# Antibody mutations against a CHY-type domain-containing protein

Target, a CHY-type domain-containing protein: MTAWENAGHQVALRGVRMDAHTRCAHYHSLIDVIALKHHCCGIYYPCHLCHGELAGHEAMPWPADKFDEPAVLCGVCSTQLSPAQYLEADSCPNCQALFNPGCKAHRHLYFEADSGS

Starting antibody Fv, numbered sequentially along each chain: VH: QVQLVQSGAEVKKPGASVKVSCKASGYTFTKYVIHWVRQAPGQGLEWMGYIFPYIDKTNYHQNFKDRVTMTRDTSISTAYMELSRLRSDDTAVYYCARSLNKSVSYGPLAPWGQGTTVTVSS VL: DIVMSQSPSSLSASVGDRVTITCKSSQSLTAKYDNKNKLAWYQQKPGKSPKLLIYWASTRASGVPDRFSGSGSGTDFTLTISSLQPEDFATYYCQQYLSPTTFGQGTKLEIK

Co-folded model of the target and the binder:
């Protein structure tokens, strides 16, 4: 299994066959352009499967009391968003790259459920 | 070559609807946002909204959201804009325009279609 | 909506003149992370669709002659034509794309 690191971004970032815009082997559509910071290790991964394959420990959802801290990376321009900002956005506020709305359907894998829903 | 070709001129009465087509060629249609912009005679450019054909996502300007519908048919690389309950001040040239870059909601627009003149008169 | 104001509304000039057109936005168009300004300029001739000239405030689009240049940042932007040619008489529009797109009202450049 091949890990790809950083891909030109200035953050700790790992993924399985990850491209420069943080698409990975598991999610490689045109709009799969985010990575998520995992609270357990402080490292960005494009998806939970990348973390499962590379990290060597169980994932911890991002704590609800930290939803104003940066934890989502735009893989196109390297802008970091808080979970609160990301969950309200259809596209990156910096480069306008459109995000996959389907990623928010899996929000329970990345973010603590107590955020008011 | 990248090209947007629009349907022909329309004459409508108040209360009717108009549906303008925008056929794309020379690029992968689903990867770029299509914007709709109109221009009344002697006036400036007025943004109406966009459609992202990849996922059929639309965003409409508040002034049009109750009357406009933007759709697409990916099998023929064509975007559509339908404006209902027409009134005389909807007389304008209607343009489709492609985002310059892939998968961006707002950005520079190139190319533009040739425009479709819609005349609303009693 | 971010309001875009152009000045002048119209202007007369001669072939060979240097021309400047300004565009002001109601709020900063500078993106926080990359300091890029989300502003474009278009040229439109009568009966024709707009043509992209400049984006990111100062980047020329492909095929646009060197005499066209853009400058400015934040809320104040300028399009400059260094030596007018006969084909440059047209209406010019600015566009912001930091948020849902808005256009300036246009500046008509006429032959003197």
């Amino acid at each position: 299994m091949t890990a790809w690191e950083n891909a030109g971004h200035q953050v700790a970032l790992r993924g399985v066959r990850m491209d420069a815009h943080t698409r990975c082997a598991h999610y490689h559509s045109l709009i799969d352009v985010i990575a998520l910071k995992h609270h357990c290790c402080g490292i960005y991964y494009p998806c939970h499967l990348c973390h499962g394959e590379l990290a060597g420990h169980e994932a911890m959802p991002w704590p609800a009391d930290k939803f104003d801290e940066p934890a989502v990376l735009c893989g196109v321009c390297s802008t970091q968003l808080s979970p609160a900002q990301y969950l309200e956005a259809d596209s990156c506020p910096n480069c306008q790259a459109l995000f996959n709305p389907g990623c928010k359907a899996h929000r329970h894998l990345y973010f603590e459920a107590d955020s008011g829903s | 070559q990248v090209q947007l070709v629009q349907s022909g001129a329309e004459v409508k009465k108040p209360g009717a609807s108009v549906k303008v087509s925008c056929k794309a060629s020379g690029y992968t249609f689903t990867k770029y946002v299509i914007h709709w912009v109109r221009q009344a005679p002697g006036q400036g450019l007025e943004w109406m909204g966009y459609i992202f054909p990849y996922i059929d996502k639309t965003n409409y300007h508040q002034n049009f959201k109750d009357r406009v519908t933007m759709t697409r048919d990916t099998s023929i690389s064509t975007a559509y804009m339908e404006l209902s309950r027409l009134r005389s001040d909807d007389t304008a040239v209607y343009y489709c325009a492609r985002s310059l870059n892939k998968s961006v909601s707002y950005g520079p627009l190139a190319p533009w279609g040739q425009g479709t003149t819609v005349t609303v008169s009693s | 909506d971010i309001v875009m104001s152009q000045s002048p509304s119209s202007l007369s000039a001669s072939v060979g003149d240097r021309v400047t057109i300004t565009c002001k936005s109601s709020q900063s168009l500078t993106a926080k992370y990359d300091n890029k300004n989300k502003l474009a300029w278009y040229q439109q001739k009568p009966g024709k669709s707009p043509k992209l000239l400049i984006y990111w405030a100062s980047t020329r689009a492909s095929g646009v002659p060197d005499r066209f240049s853009g400058s400015g940042s934040g809320t104040d932007f300028t399009l400059t034509i260094s030596s007018l040619q006969p084909e440059d008489f047209a209406t010019y529009y600015c566009q912001q794309y930091l948020s849902p797109t808005t256009f300036g009202q246009g500046t008509k450049l006429e032959i003197k």

All structures and outcomes here were computed, and none was tested by experiment.

## Step 1: heavy S103->I

Heavy S103->I, in CDR-H3, scored level with the parent sequence. Serine had rested against target L30 and formed a backbone-to-backbone hydrogen bond with target L98. Isoleucine kept both and also reached target I31, V33 and A97, while heavy K57 and light Y33 picked up contacts elsewhere. Why the extra packing brought no gain was unclear, and serine stayed.

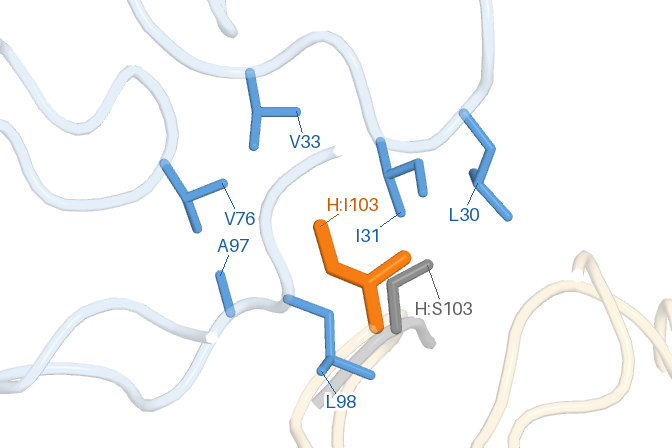
Heavy S103->I, with the old side chain gray, the new one orange, and target residues including L30, I31, V33 and A97 blue. The close-ups each come from a single predicted structure, whose polar contacts are dashed; some don't hold up in repeat predictions, and the text doesn't count them.

## Step 2: light D34->H

Light D34->H, in CDR-L1, left the ranking essentially unchanged. Aspartate had grazed target N94, and histidine grazed target C77 instead. Such marginal contacts probably offered little to gain or lose, and the mutation was not kept.

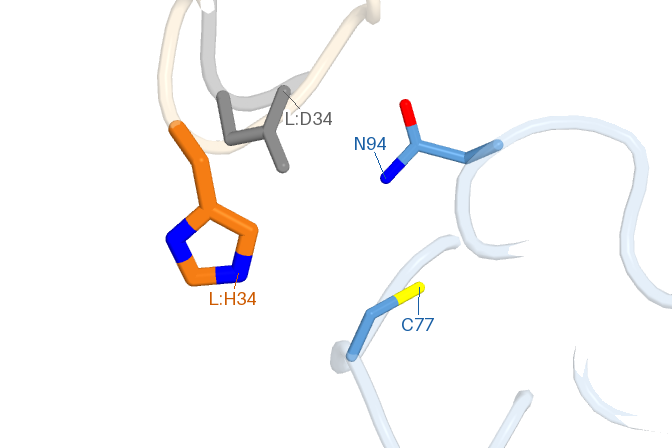
Light D34->H beside target C77 and N94.

## Step 3: heavy S103->N and light D34->L

Heavy S103->N with light D34->L was predicted to bind far worse than the parent sequence. The complex could not be modelled reliably, so the new contacts were unknown. A polar amide may have suited the hydrophobic surface around target L30 poorly, but the leucine replacing aspartate near target N94 could also have been responsible.

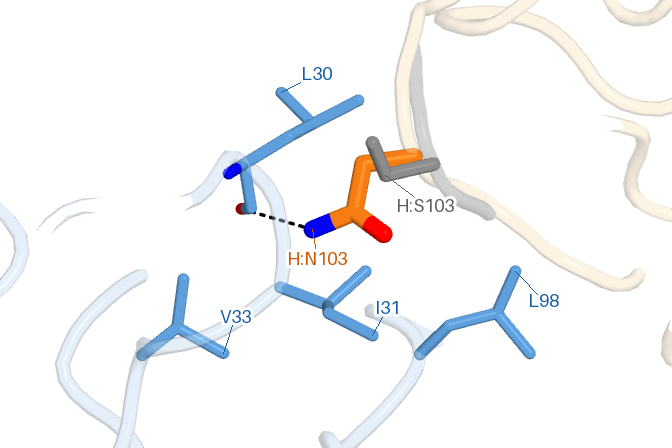
Heavy S103->N with target L30, I31, V33 and L98.

## Step 4: heavy V104->T and light Y97->R

Heavy V104->T in CDR-H3 and light Y97->R in CDR-L3 together ranked about even with the parent sequence. Threonine, close to valine in shape, preserved the packing against target Q96. The tyrosine had only brushed that glutamine, whereas arginine hydrogen-bonded to it through its backbone. Light L98 lost its own backbone bond to the same residue, so the changes may have cancelled. Neither mutation was retained.

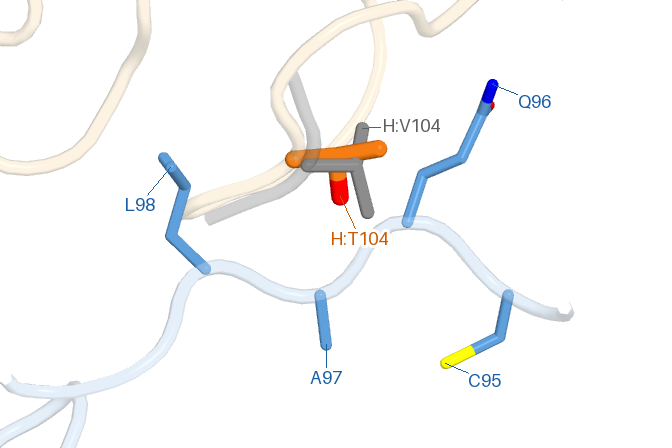
Heavy V104->T alongside target C95, Q96, A97 and L98.

## Step 5: heavy Y50->N

Heavy Y50->N, in CDR-H2, scored far below the parent sequence. The tyrosine's glancing contact with target L98 did not explain so large a loss, and the variant gave no dependable binding geometry. The ring may have supported neighbouring antibody loops in a way the smaller asparagine could not.

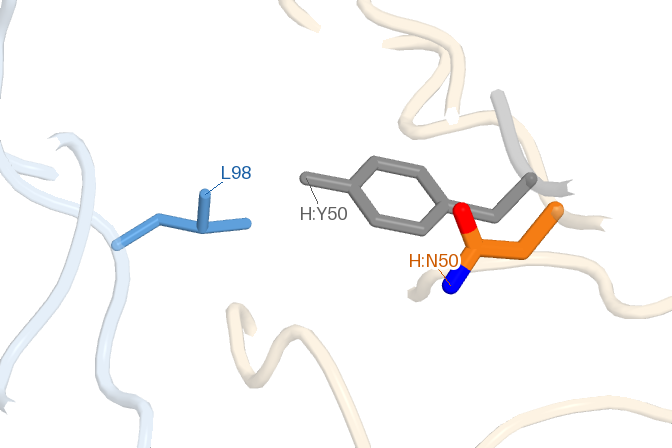
Heavy Y50->N near target L98.

## Step 6: heavy K31->D

Heavy K31->D, in CDR-H1, was expected to enhance affinity and became part of the parent sequence. Both lysine and aspartate lay against target L30, and the only added contact was a hydrogen bond from light K38 to target Q96. The shorter side chain or reversed charge may have helped the antibody settle, though the local contacts showed no clear cause.

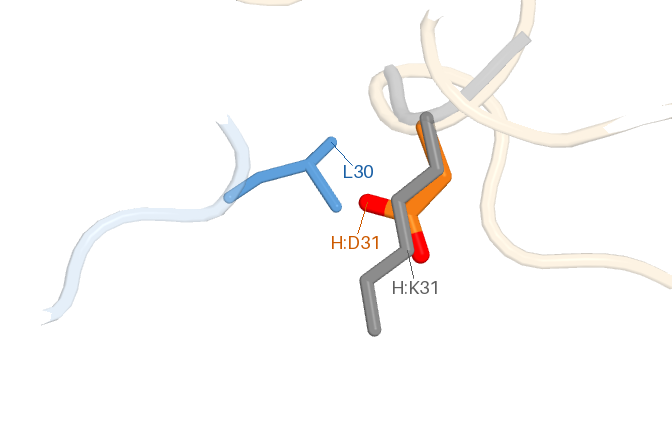
Heavy K31->D next to target L30.

## Step 7: heavy S103->I and heavy S105->A

Heavy S103->I with heavy S105->A ranked better than the parent sequence, and both CDR-H3 mutations were carried forward. Isoleucine again extended the packing from target L30 to I31, V33 and A97. Alanine gave up the serine hydroxyl's hydrogen bonds to target S91 and Q96, but kept the backbone pairing with Q96 and the packing against target L98. Light K38 also lost its bond to target Q96.

Nonpolar side chains plausibly suited this largely hydrophobic surface, since burying a hydroxyl costs its bonds to water. Isoleucine alone had been neutral in an earlier parent sequence and alanine was never tried alone, so the gain belonged to the pair.

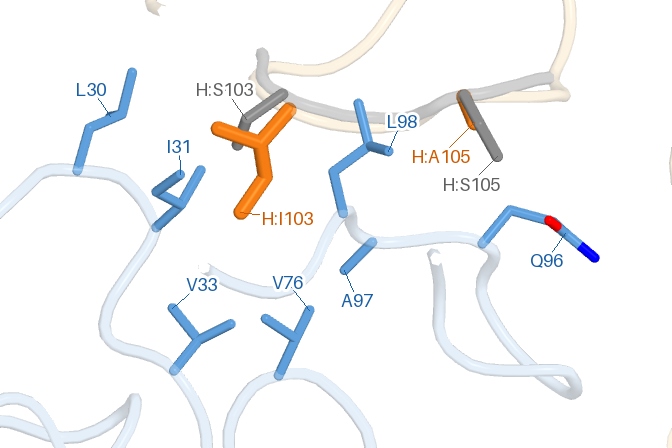
Heavy S103->I and S105->A among target residues including L30, I31, V33, Q96 and L98.

## Step 8: heavy I103->L and light D34->E

The combination of heavy I103->L and light D34->E was far inferior by the score. Isoleucine had fitted against four nonpolar target residues, while aspartate had sat at the fringe near target N94. Both replacements preserved chemistry but altered shape: leucine branches farther from the backbone, and glutamate is one carbon longer. Without a trustworthy model of the complex, neither could be singled out.

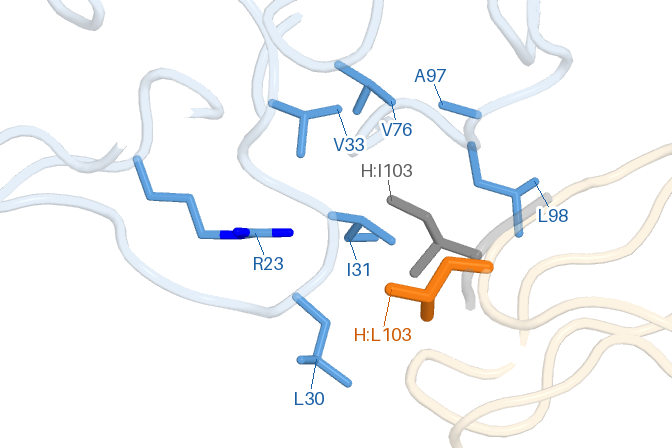
Heavy I103->L with surrounding target residues including L30, I31, V33 and A97.

## Step 9: heavy Y54->S

Heavy Y54->S, in CDR-H2, was expected to reduce affinity. Tyrosine had covered target L30 and I31 and hydrogen-bonded to the L30 backbone. Serine made no lasting contact, and heavy I103 lost touch with target V33, although light D34 gained packing against target N94. Serine's hydroxyl apparently could not substitute without the ring's reach and surface, so tyrosine stayed.

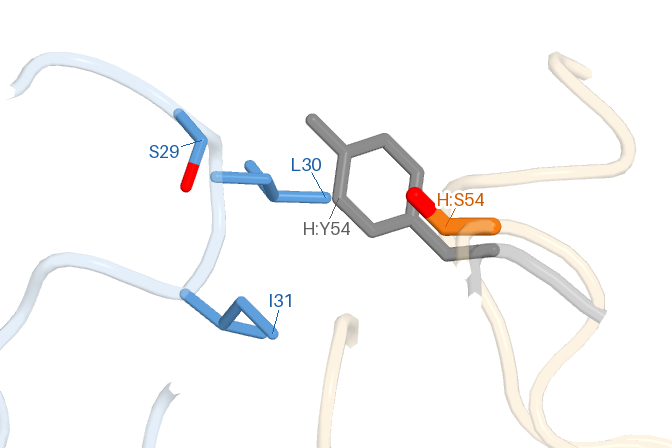
Heavy Y54->S facing target S29, L30 and I31.

## Step 10: heavy V104->N

Heavy V104->N scored below the parent sequence. Asparagine kept valine's packing against target Q96 and added hydrogen bonds to the backbone of target C95 and A97, so the contacts alone did not explain the decline. The new bonds may not have repaid the cost of removing water from the amide. Alternatively, the loop may have preferred a beta-branched residue, consistent with threonine being tolerated in step 4.

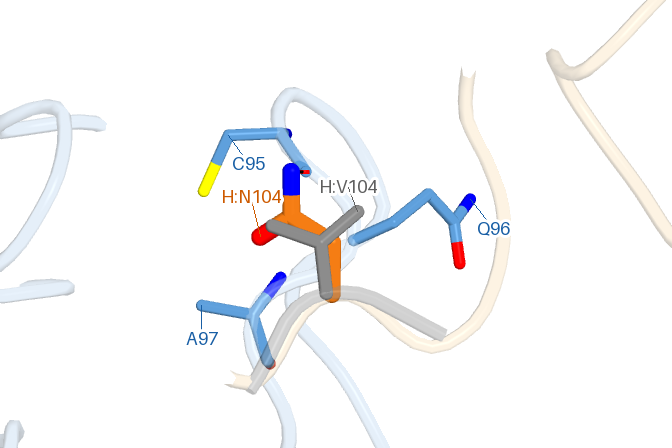
Heavy V104->N beside target C95, Q96 and A97.

## Step 11: heavy Y54->N and heavy Y106->R

With heavy Y54->N and heavy Y106->R, the antibody ranked far worse than the parent sequence. The first tyrosine had engaged target L30 and I31, and the second, in CDR-H3, had leaned on target Q96. The replacements could not be placed with confidence. Step 9 suggested that losing the heavy Y54 ring contributed, but the arginine's share was unknown.

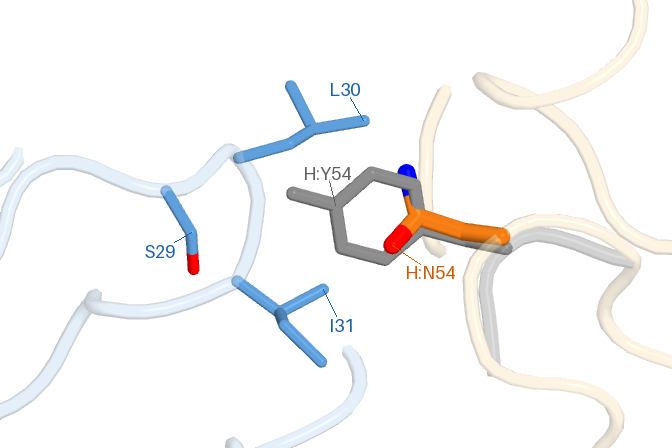
Heavy Y54->N with target S29, L30 and I31.

## Step 12: heavy Y106->T

Heavy Y106->T was predicted to bind about as well as the parent sequence and was not adopted. Packing against target Q96 dwindled to a faint contact, and light L98 lost its backbone hydrogen bond to that residue. Unlike the ring of heavy Y54, this one appeared dispensable.

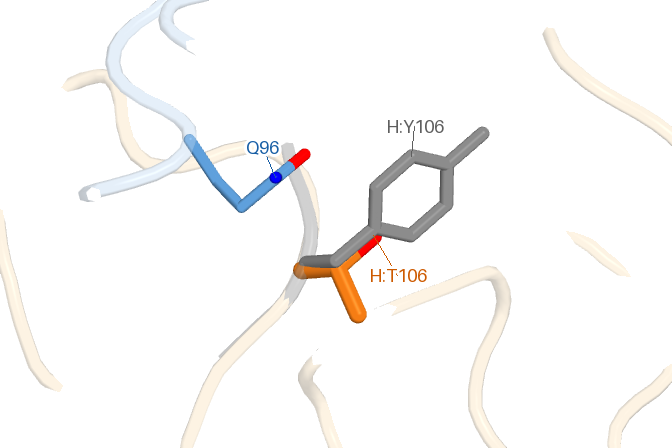
Heavy Y106->T near target Q96.

## Step 13: light A31->G

Light A31->G, in CDR-L1, made no appreciable difference to the score. Alanine had only skimmed target N94, and glycine had no persistent contact, while light D34 gained packing against that asparagine. The methyl group seemed to contribute little, and the parent sequence was unchanged.

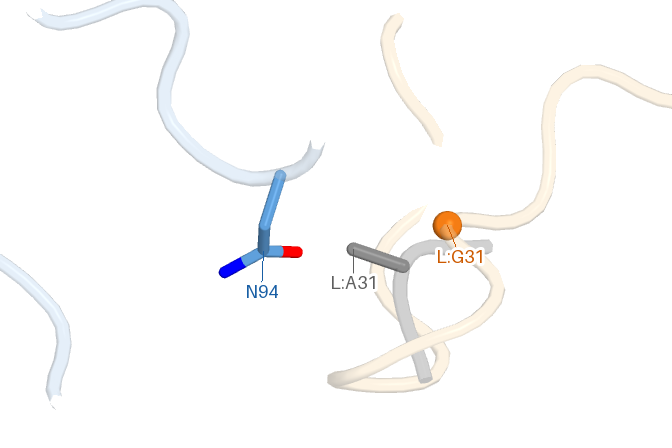
Light A31->G beside target N94.

## Step 14: light A31->S

Light A31->S scored above the parent sequence and was kept. Serine turned alanine's faint contact with target N94 into a hydrogen bond. Light K38 gained a bond to the same residue, light D34 packed against it, and light Y33 reached target L81. Because glycine had also brought the light D34 contact without benefit, the new hydrogen bonds were the likelier explanation.

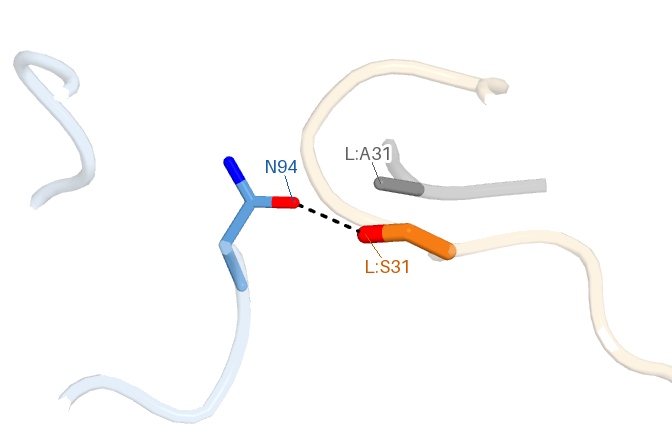
Light A31->S beside target N94.

## Step 15: heavy Y54->N and heavy A105->F

Heavy Y54->N paired with heavy A105->F was predicted to bind far worse than the parent sequence, and no reliable arrangement of the complex emerged. The first mutation removed a ring that had spanned target S29, L30 and I31. The second put a bulky ring where alanine had sat close to target Q96 and L98. Lost packing, crowding or both could have accounted for the result.

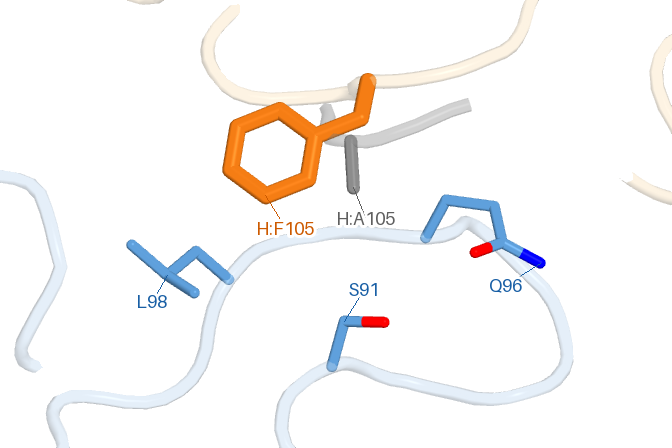
Heavy A105->F with target S91, Q96 and L98.

## The best design

The best design carried heavy K31->D, S103->I and S105->A, plus light A31->S. It ranked far better than the start, and its interface was predicted with confidence.

Final sequence: VH: QVQLVQSGAEVKKPGASVKVSCKASGYTFTDYVIHWVRQAPGQGLEWMGYIFPYIDKTNYHQNFKDRVTMTRDTSISTAYMELSRLRSDDTAVYYCARSLNKIVAYGPLAPWGQGTTVTVSS VL: DIVMSQSPSSLSASVGDRVTITCKSSQSLTSKYDNKNKLAWYQQKPGKSPKLLIYWASTRASGVPDRFSGSGSGTDFTLTISSLQPEDFATYYCQQYLSPTTFGQGTKLEIK

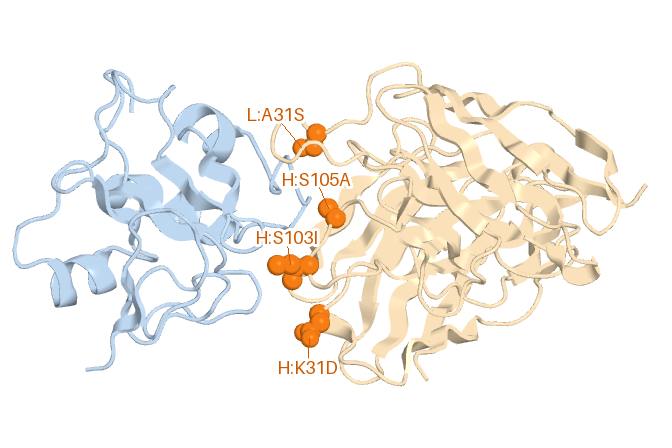
The final complex, with the target pale blue, the antibody pale orange and side chains that differ from the start as orange spheres.

## What this target wants from a binder

The predictions favored aromatic and aliphatic cover for target L30, I31 and L98, supplied by heavy F52, Y54, I55 and I103. In CDR-H3, they favored isoleucine at heavy 103 together with a small alanine at 105, their backbones bonded to target L98 and Q96, with a beta-branched residue between them. Aspartate was preferred to lysine at heavy 31.

Polar partners completed the modelled interface. Heavy K57 formed a salt bridge with target D90, light Y33 hydrogen-bonded to target Q85, and light S31, D34 and K38 bonded to target N94. A small hydroxyl-bearing side chain was the best of those tried at light 31.

The predictions disfavored small polar replacements for heavy Y50 or Y54, and asparagine at heavy 104. Asparagine or leucine at heavy 103, phenylalanine at heavy 105, arginine at heavy 106, and leucine or glutamate at light 34 appeared only in poorly ranked pairs, so the evidence against each was weaker. Added contacts alone did not reliably improve predicted binding.